Our target is a DUF192 domain-containing protein from a Candidatus Woesearchaeota archaeon, possibly just one domain of it. The site combines a helical stretch, parts of several strands, and loops rich in phenylalanine. The binder is a nanobody, numbered sequentially along its chain.

The target sequence: MEAGLINLTQNKAIAHDFKACKSLISKARGLMFSKKRNLIFIFDKEKKISLHMLFVFFPVWAVYLDKGKKAIYKKKLYPFISCIRPEHKAKYILELVKNPAINEGDKISWQKQKLL

The starting nanobody: QVQLQESGGGLVQAGGSLRLSCAASGNIFIIIAMGWYRQAPGKERELVAGILDDGRTRYADSVKGRFTISRDNAKNTVYLQMNSLKPEDTAVYYCAVLVISPNNPYYYYEYWGQGTQVTVSS

Backbone model:
Amino acid sequence: MEAGLINLTQNKAIAHDFKACKSLISKARGLMFSKKRNLIFIFDKEKKISLHMLFVFFPVWAVYLDKGKKAIYKKKLYPFISCIRPEHKAKYILELVKNPAINEGDKISWQKQKLL
Amino acid sequence: QVQLQESGGGLVQAGGSLRLSCAASGNIFIIIAMGWYRQAPGKERELVAGILDDGRTRYADSVKGRFTISRDNAKNTVYLQMNSLKPEDTAVYYCAVLVISPNNPYYYYEYWGQGTQVTVSS
């Protein structure tokens, strides 16, 4: 069972491949100058986090997760569009290249990840 | 705050060269990325070239082989050498910079220049 990113509430696979970004620099670089791929940003605690799409060449779905991995905010971001700055505090942020099957309130899970 | 000083635009004949520069100053911890977008009248703003803090570069297909981006980290300045210019390169060129501020390292800040006109005549 190769489980990547899973929506536990809906019992659906969201994505099979992703990379984790834990360091400040890897999170800052994100998807800039990158090919399409899925990222999970991991923070040491819940914080208000802004995202930007400067130098990103494809649309991205951003999903903010609280410390319990519950989805609290979802938005499609377009290339060239300025950052978003939601009021929600997040411990994890998903940046996904396809519209994820995730509603606000859904519980998300993932296993083994390669650091970016 | 961060300020951007752009220079180097102007009018040039097709086949000619121009060099754009953009210097960033202010309260900066790390400049993650620098580069240029351009916008011709009636068109969407598009990426021209960018350079990351680790030296990786990216170019629009339409300028690849003709334009070269470089940065001088000591001066927080990015340069765009534009060779073999064509009339279709005519646009306002906007410097764009992504920074991390010492005061708020969890927030990434983008800054844009005022724009520099480049006009390439036949």

Every structure and binding outcome here is a computer prediction, and none has been measured. Swaps are always in the binder, and the residues they touch belong to the target. Each mutant is compared with the parent sequence, meaning the best design so far.

## Mutant 1

We begin with I51V/D53N/A96N/Y106F. In CDR2, Ile51 grazes Phe33 and Asp53 forms a salt bridge with Arg29. In CDR3, Ala96 rests on Leu54, and Tyr106 brushes Asp44 and Lys47.

The predicted effect on binding is detrimental. No reliable pose emerges; removing a charge pair or putting a polar group against leucine could be responsible.

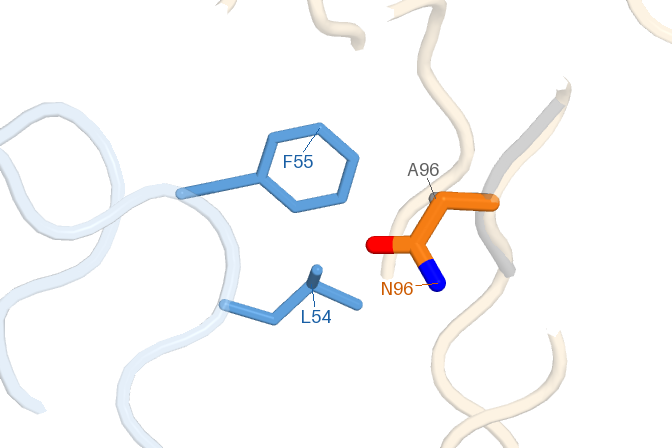
A96N overlaid on the parent's pose near Leu54 and Phe55, with the old side chain gray, the new orange and target residues blue. These views use one predicted model apiece and draw its polar contacts as dashes; the description keeps to bonds found in a majority of the models.

## Mutant 2

R58K changes a CDR2 arginine lying against Phe33 and Phe57.

The prediction is strongly favorable, and this becomes the parent sequence. Lysine keeps both contacts. Binder Pro105 gains Leu24, while binder Tyr107 gains Ile49 and Ser50 but loses a hydrogen bond to the Lys48 backbone. Perhaps the slimmer side chain lets the nanobody settle differently, though the local contacts don't explain the gain.

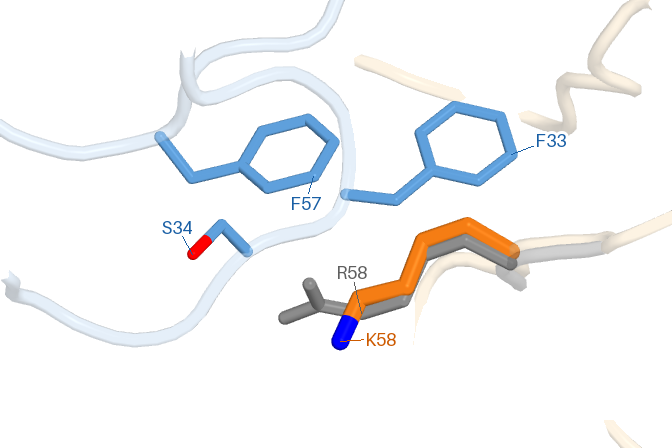
R58K beside target Phe33 and Phe57.

## Mutant 3

In I30D/I51R/P105A/Y108V, CDR1's Ile30 starts on Ile25, Ile51 near Phe33, and Pro105 on Leu24. Tyr108 meets Ala28 and His52, with backbone hydrogen bonds to Ser50 and Arg85.

Against the parent, predicted binding is much weaker. Val108 keeps only Ala28, and the other three barely reach the target. Lost nonpolar contact along the helix probably contributes.

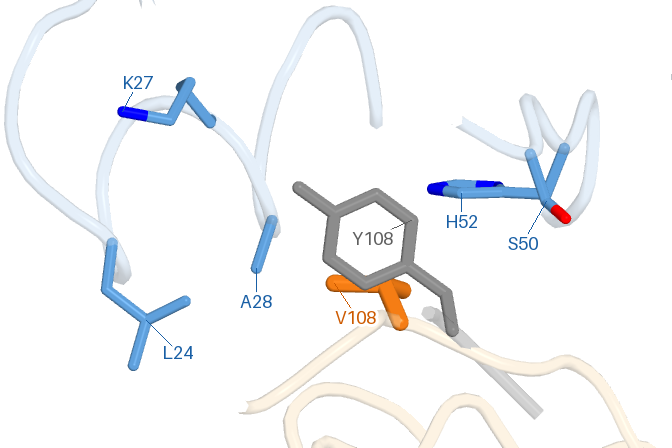
Y108V near target Ala28, Ser50 and His52.

## Mutant 4

Next comes I32L/I100V/P105G/Y107I. CDR1's Ile32 sits on Ala28 and Arg29, CDR3's Ile100 on Leu24 and Ala28, and Pro105 on Leu24. Tyr107 spans Lys48, Ile49, Ser50 and Arg85.

The modelled effect is severely detrimental. Leu32 trades Arg29 for Met32, and all three new CDR3 residues lose steady contact, suggesting that the loop's grip has loosened.

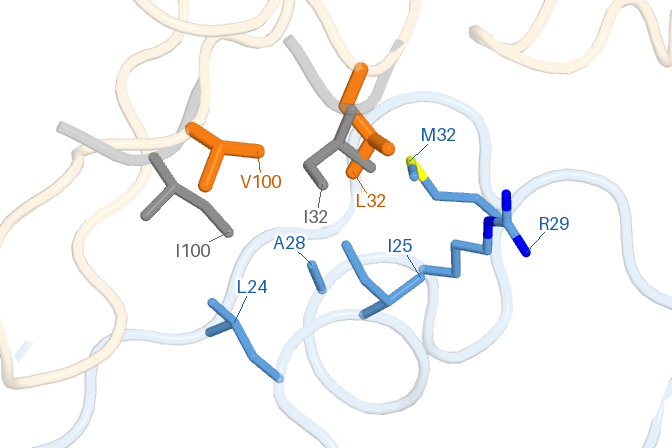
I32L/I100V facing target Leu24, Ala28, Arg29 and Met32.

## Mutant 5

D53E/A96E/Y106H/Y108S alters the salt bridge to Arg29, the alanine on Leu54, and two tyrosines. Tyr106 now covers Phe43, Lys47 and Ile49, and Tyr108 covers Ala28 and His52.

The prediction is very unfavorable, with no dependable pose. Burying glutamate against Leu54 is one plausible cost.

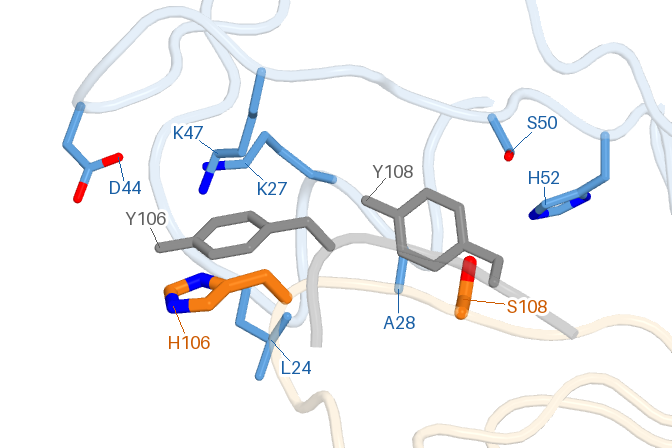
Y106H/Y108S near target Lys47, Ala28 and His52.

## Mutant 6

Consider A33G/D54Y/Y107W/E110M. CDR1's Ala33 nestles against Met32 and Phe55, Asp54 pairs with Arg29, Tyr107 lies along Lys48 to Ser50, and Glu110 hydrogen-bonds to the Cys83 backbone.

Computed binding is far weaker than the parent's. Trp107 preserves its contacts and Met110 reaches Leu54, but Gly33 hardly touches its partners and Tyr54 cannot form a salt bridge. Those losses may outweigh the rest.

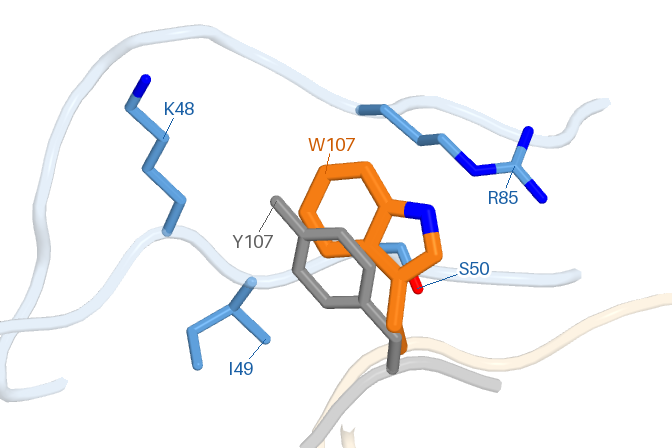
Y107W beside target Lys48, Ile49, Ser50 and Arg85.

## Mutant 7

L98A/Y107T/Y108T/E110P lies entirely in CDR3. Leu98 touches Met32 and His52, Tyr107 the stretch around Ile49, Tyr108 Ala28 and His52, and Glu110 Cys83.

The predicted effect is favorable, and all four swaps carry forward. Ala98 retains Met32, Thr107 retains Ser50, Thr108 hydrogen-bonds to His52, and Pro110 meets His52 and Leu54. Framework Arg45 and Trp112 gain Phe80. Smaller side chains may allow a closer fit, though we cannot credit any one swap.

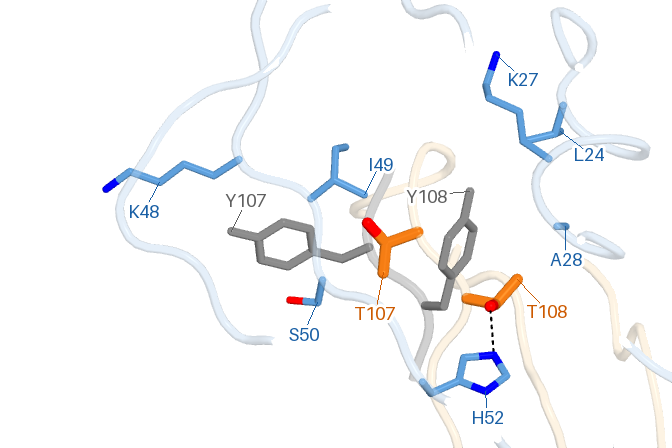
Y107T/Y108T near target Ala28, Ser50 and His52.

## Mutant 8

With G35I/L52E/P105R/T107P, we change Gly35, which skims Phe55, and CDR2's Leu52, which rests on Phe33. Pro105 lightly touches Leu24, and Thr107 contacts Ser50.

The model rates this very unfavorably and finds no convincing pose. Charges beside nonpolar residues, or crowding at Phe55, could explain it.

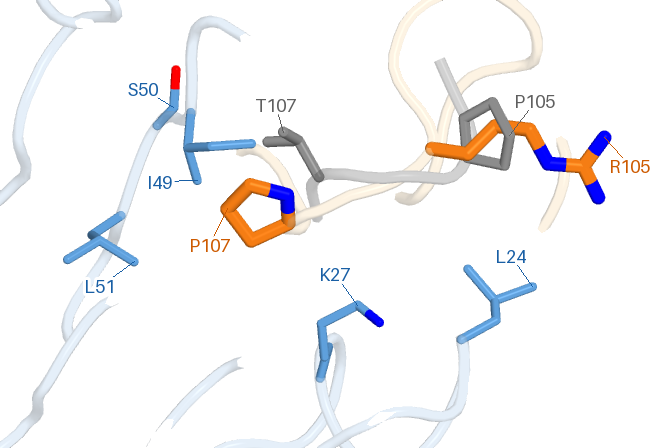
P105R/T107P near target Leu24 and Ser50.

## Mutant 9

D53G/I100N/Y106D/P110Y replaces Asp53 at Arg29, Ile100 at Leu24 and Ala28, Tyr106 at Lys47, and Pro110 at His52 and Leu54.

Relative to the parent, expected binding is much weaker, and the pose is uncertain. Giving up both a salt bridge and a hydrophobic helix contact may be too costly.

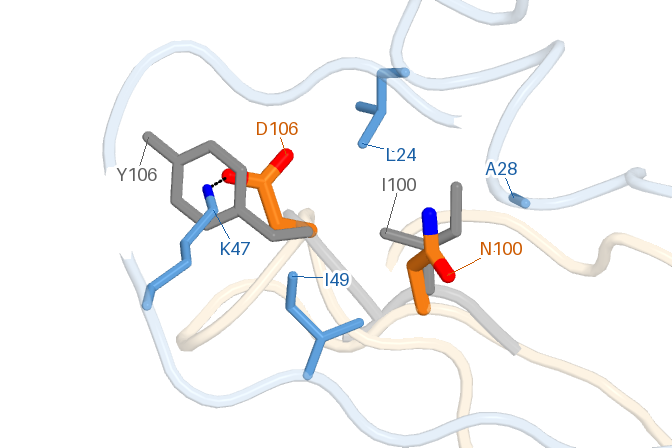
I100N/Y106D near target Leu24, Ala28 and Lys47.

## Mutant 10

In A98L/I100L/T108P/P110Y, Ala98 begins on Met32, Ile100 on Leu24 and Ala28, Thr108 hydrogen-bonded to His52, and Pro110 on His52 and Leu54.

The computed effect is detrimental. Leu100 and Tyr110 keep the same partners, and Leu98 adds His52. Pro108, however, has no hydroxyl, and the lost hydrogen bond may matter.

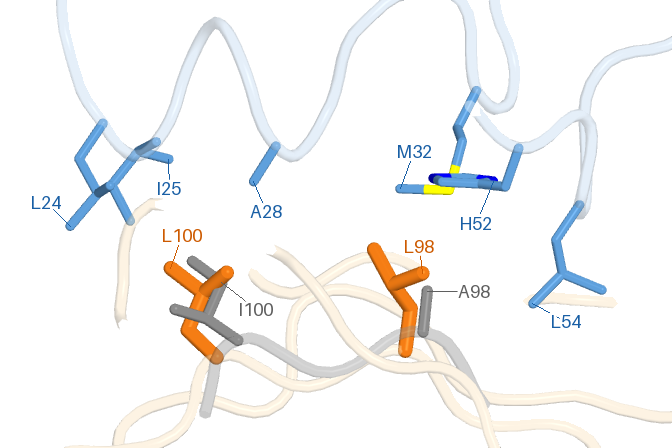
A98L/I100L facing target Leu24, Ala28, Met32 and His52.

## Mutant 11

F29Y adds a hydroxyl to a CDR1 ring touching Leu24.

The prediction is essentially neutral, so the parent sequence stays. Tyrosine makes the same contact, and its hydroxyl apparently adds little.

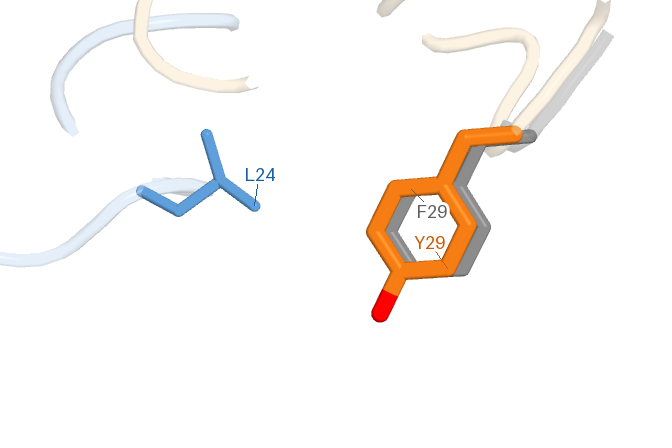
F29Y beside target Leu24.

## Mutant 12

Now take A33W/T57W/P105Y/Y106W. Ala33 fits against Met32 and Phe55, CDR2's Thr57 grazes Phe33, Pro105 grazes Leu24, and Tyr106 leans on Lys47.

Predicted binding falls far below the parent's, without a trustworthy pose. Every swap adds bulk, so crowding seems likely.

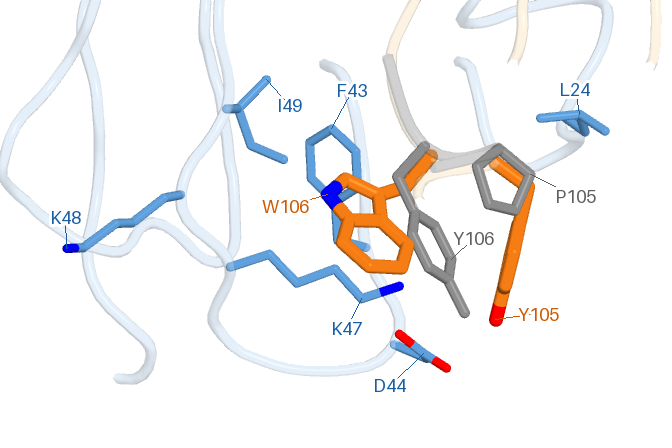
P105Y/Y106W near target Leu24, Phe43 and Lys47.

## Mutant 13

I30L/I32Y/I51V/P110V involves light contacts from Ile30 to Ile25 and from Ile51 to Phe33. Ile32 sits against Ala28, Arg29 and Met32, and Pro110 against His52 and Leu54.

The modelled effect is sharply detrimental, and the complex has no clear arrangement. Tyrosine may be too large for position 32, but it isn't tested alone.

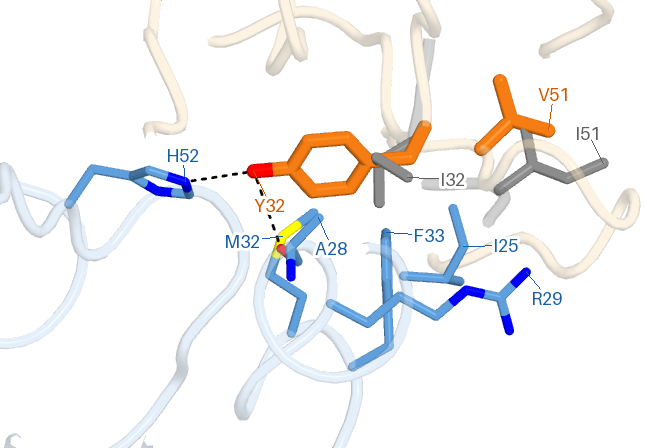
I32Y/I51V near target Ala28, Arg29, Met32 and Phe33.

## Mutant 14

A98R changes only the alanine on Met32.

The prediction is unfavorable. Arginine keeps Met32 and hydrogen-bonds to His52, but binder Thr108 loses both its own bond to His52 and its Ala28 contact. The long side chain appears to displace a useful neighbor.

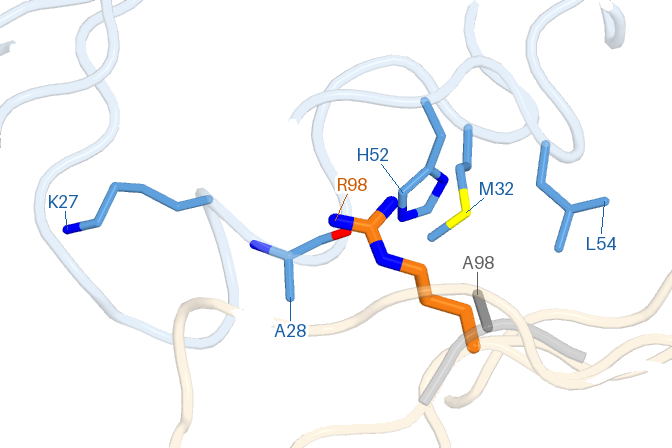
A98R near target Met32 and His52.

## Mutant 15

For I30M/D54E/T107N/P110F, Ile30 starts just touching Ile25, Asp54 paired with Arg29, Thr107 on Ser50, and Pro110 on His52 and Leu54.

Compared with the parent, computed binding is weaker. Met30 packs against Ile25 and Asn107 bonds to the Ser50 backbone. Yet Glu54 loses the salt bridge, Phe110 loses Leu54, and binder Thr108 again releases His52, which together probably offset those gains.

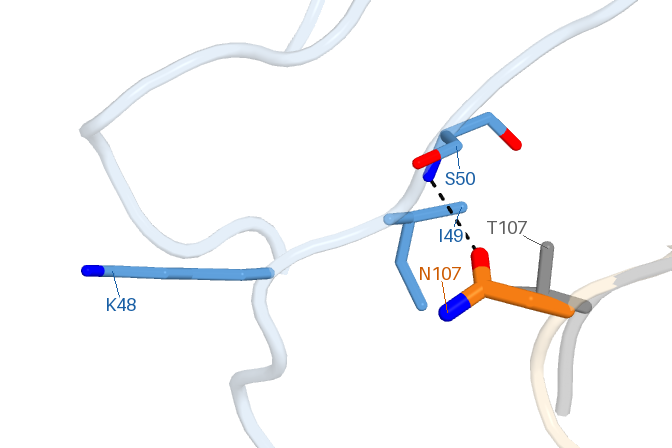
T107N beside target Lys48, Ile49 and Ser50.

## Mutant 16

In T57I/I100L/N104D/Y109K, Thr57 skims Phe33 and Ile100 covers Leu24 and Ala28. CDR3's Asn104 and Tyr109 have no stable partners.

The predicted effect is favorable, giving us a new parent sequence. Ile57 and Leu100 keep the old contacts, Lys109 brushes His52, and Asp104 forms a salt bridge with Lys47. Binder Tyr106 gains Ile49, and Thr107 gains Phe41 and Phe43. The new charge pair may anchor the loop, though it isn't isolated.

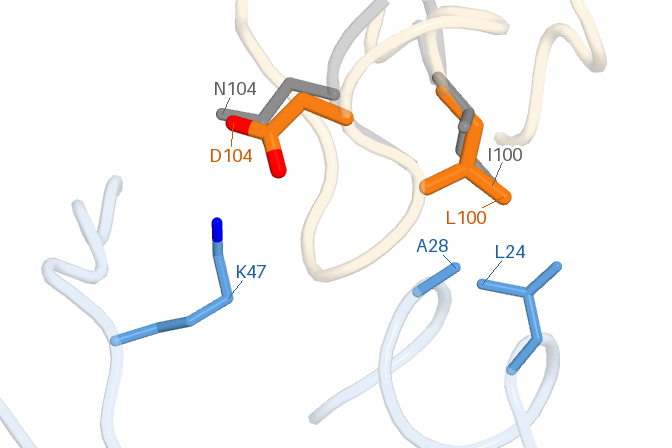
I100L/N104D near target Leu24, Ala28 and Lys47.

## Mutant 17

A33V/G50M/D53Y/V97M changes Ala33 on Met32 and Phe55, and Asp53 at Arg29. CDR2's Gly50 barely reaches Phe33 and Phe55, and CDR3's Val97 barely reaches Leu54.

The model's verdict is unfavorable. Val33 and Met97 change little, while Met50 contacts Phe33, Phe55 and Phe57. Tyr53 turns to Ile25, so the extra packing may not repay the lost salt bridge.

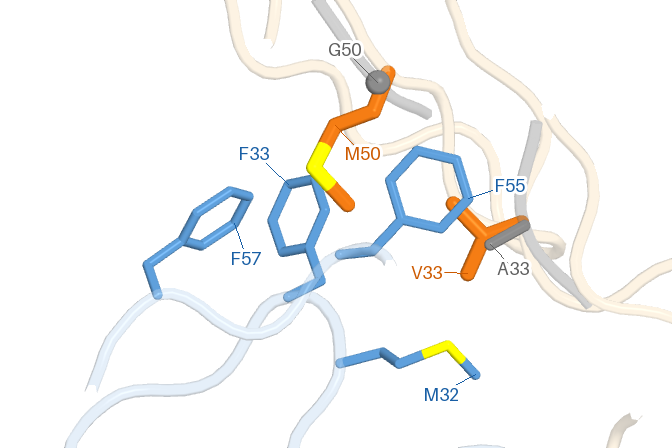
A33V/G50M facing target Met32, Phe33, Phe55 and Phe57.

## Mutant 18

I32R replaces the isoleucine against Ala28, Arg29 and Met32.

Expected binding is much weaker than the parent's. Arginine keeps Ala28 but brings positive charge close to Arg29, and binder Thr107 loses Phe41 and its bond to the Ser50 backbone. Repulsion and lost nonpolar packing are likely causes.

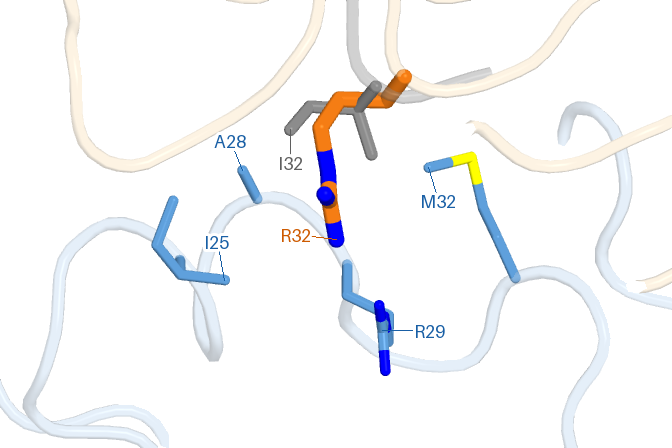
I32R near target Ala28, Arg29 and Met32.

## Mutant 19

L52Y changes the leucine resting on Phe33.

The predicted effect is strongly detrimental. Tyrosine touches Arg29 and Met32 as well as Phe33, but binder Asp54 loses its packing against Arg29. The ring may intrude on that arrangement, so more contact need not mean a better fit.

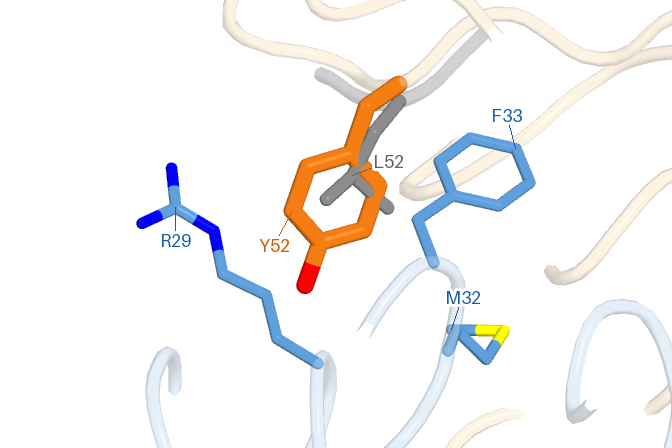
L52Y beside target Arg29, Met32 and Phe33.

## What the predictions favor

The best design is mutant 16, predicted to bind far better than the start, with a confidently modelled interface.

Its sequence: QVQLQESGGGLVQAGGSLRLSCAASGNIFIIIAMGWYRQAPGKERELVAGILDDGRIKYADSVKGRFTISRDNAKNTVYLQMNSLKPEDTAVYYCAVAVLSPNDPYTTKPYWGQGTQVTVSS

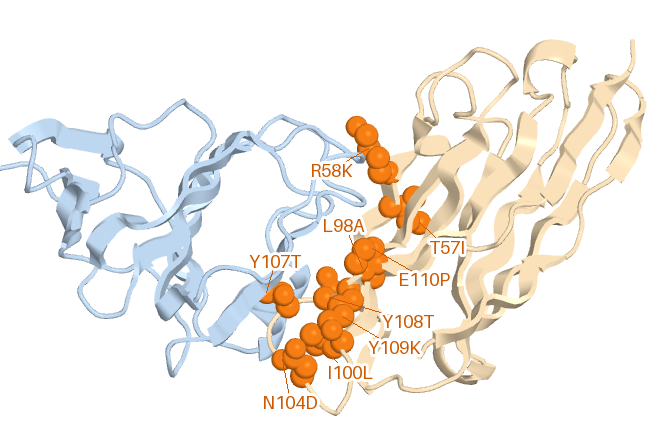
The final complex, with the target pale blue, the binder pale orange and side chains changed from the start as orange spheres.

The predictions favor a snug, largely nonpolar surface. Binder Ile32, Ala33 and Leu100 cover the target's helix, Met32 and Phe55. Binder Leu52 and Lys58 meet Phe33, with lysine clearly preferred to arginine at 58. Framework Tyr37, Arg45, Leu47 and Trp112 cover target Leu54, Phe55, Phe57 and Phe80, though these binder positions go untested.

Acidic side chains suit the target's positive charges: binder Asp53 and Asp54 by Arg29, and Asp104 by Lys47. Around target Ser50 and His52, the favored combination is compact, with binder Ala98, Thr107, Pro110 and a hydrogen-bonding Thr108.

On single-swap evidence, avoid arginine at binder positions 32 and 98, and tyrosine at 52. The grouped swaps also caution against replacing Asp53, making position 96 polar, or adding several bulky rings at once.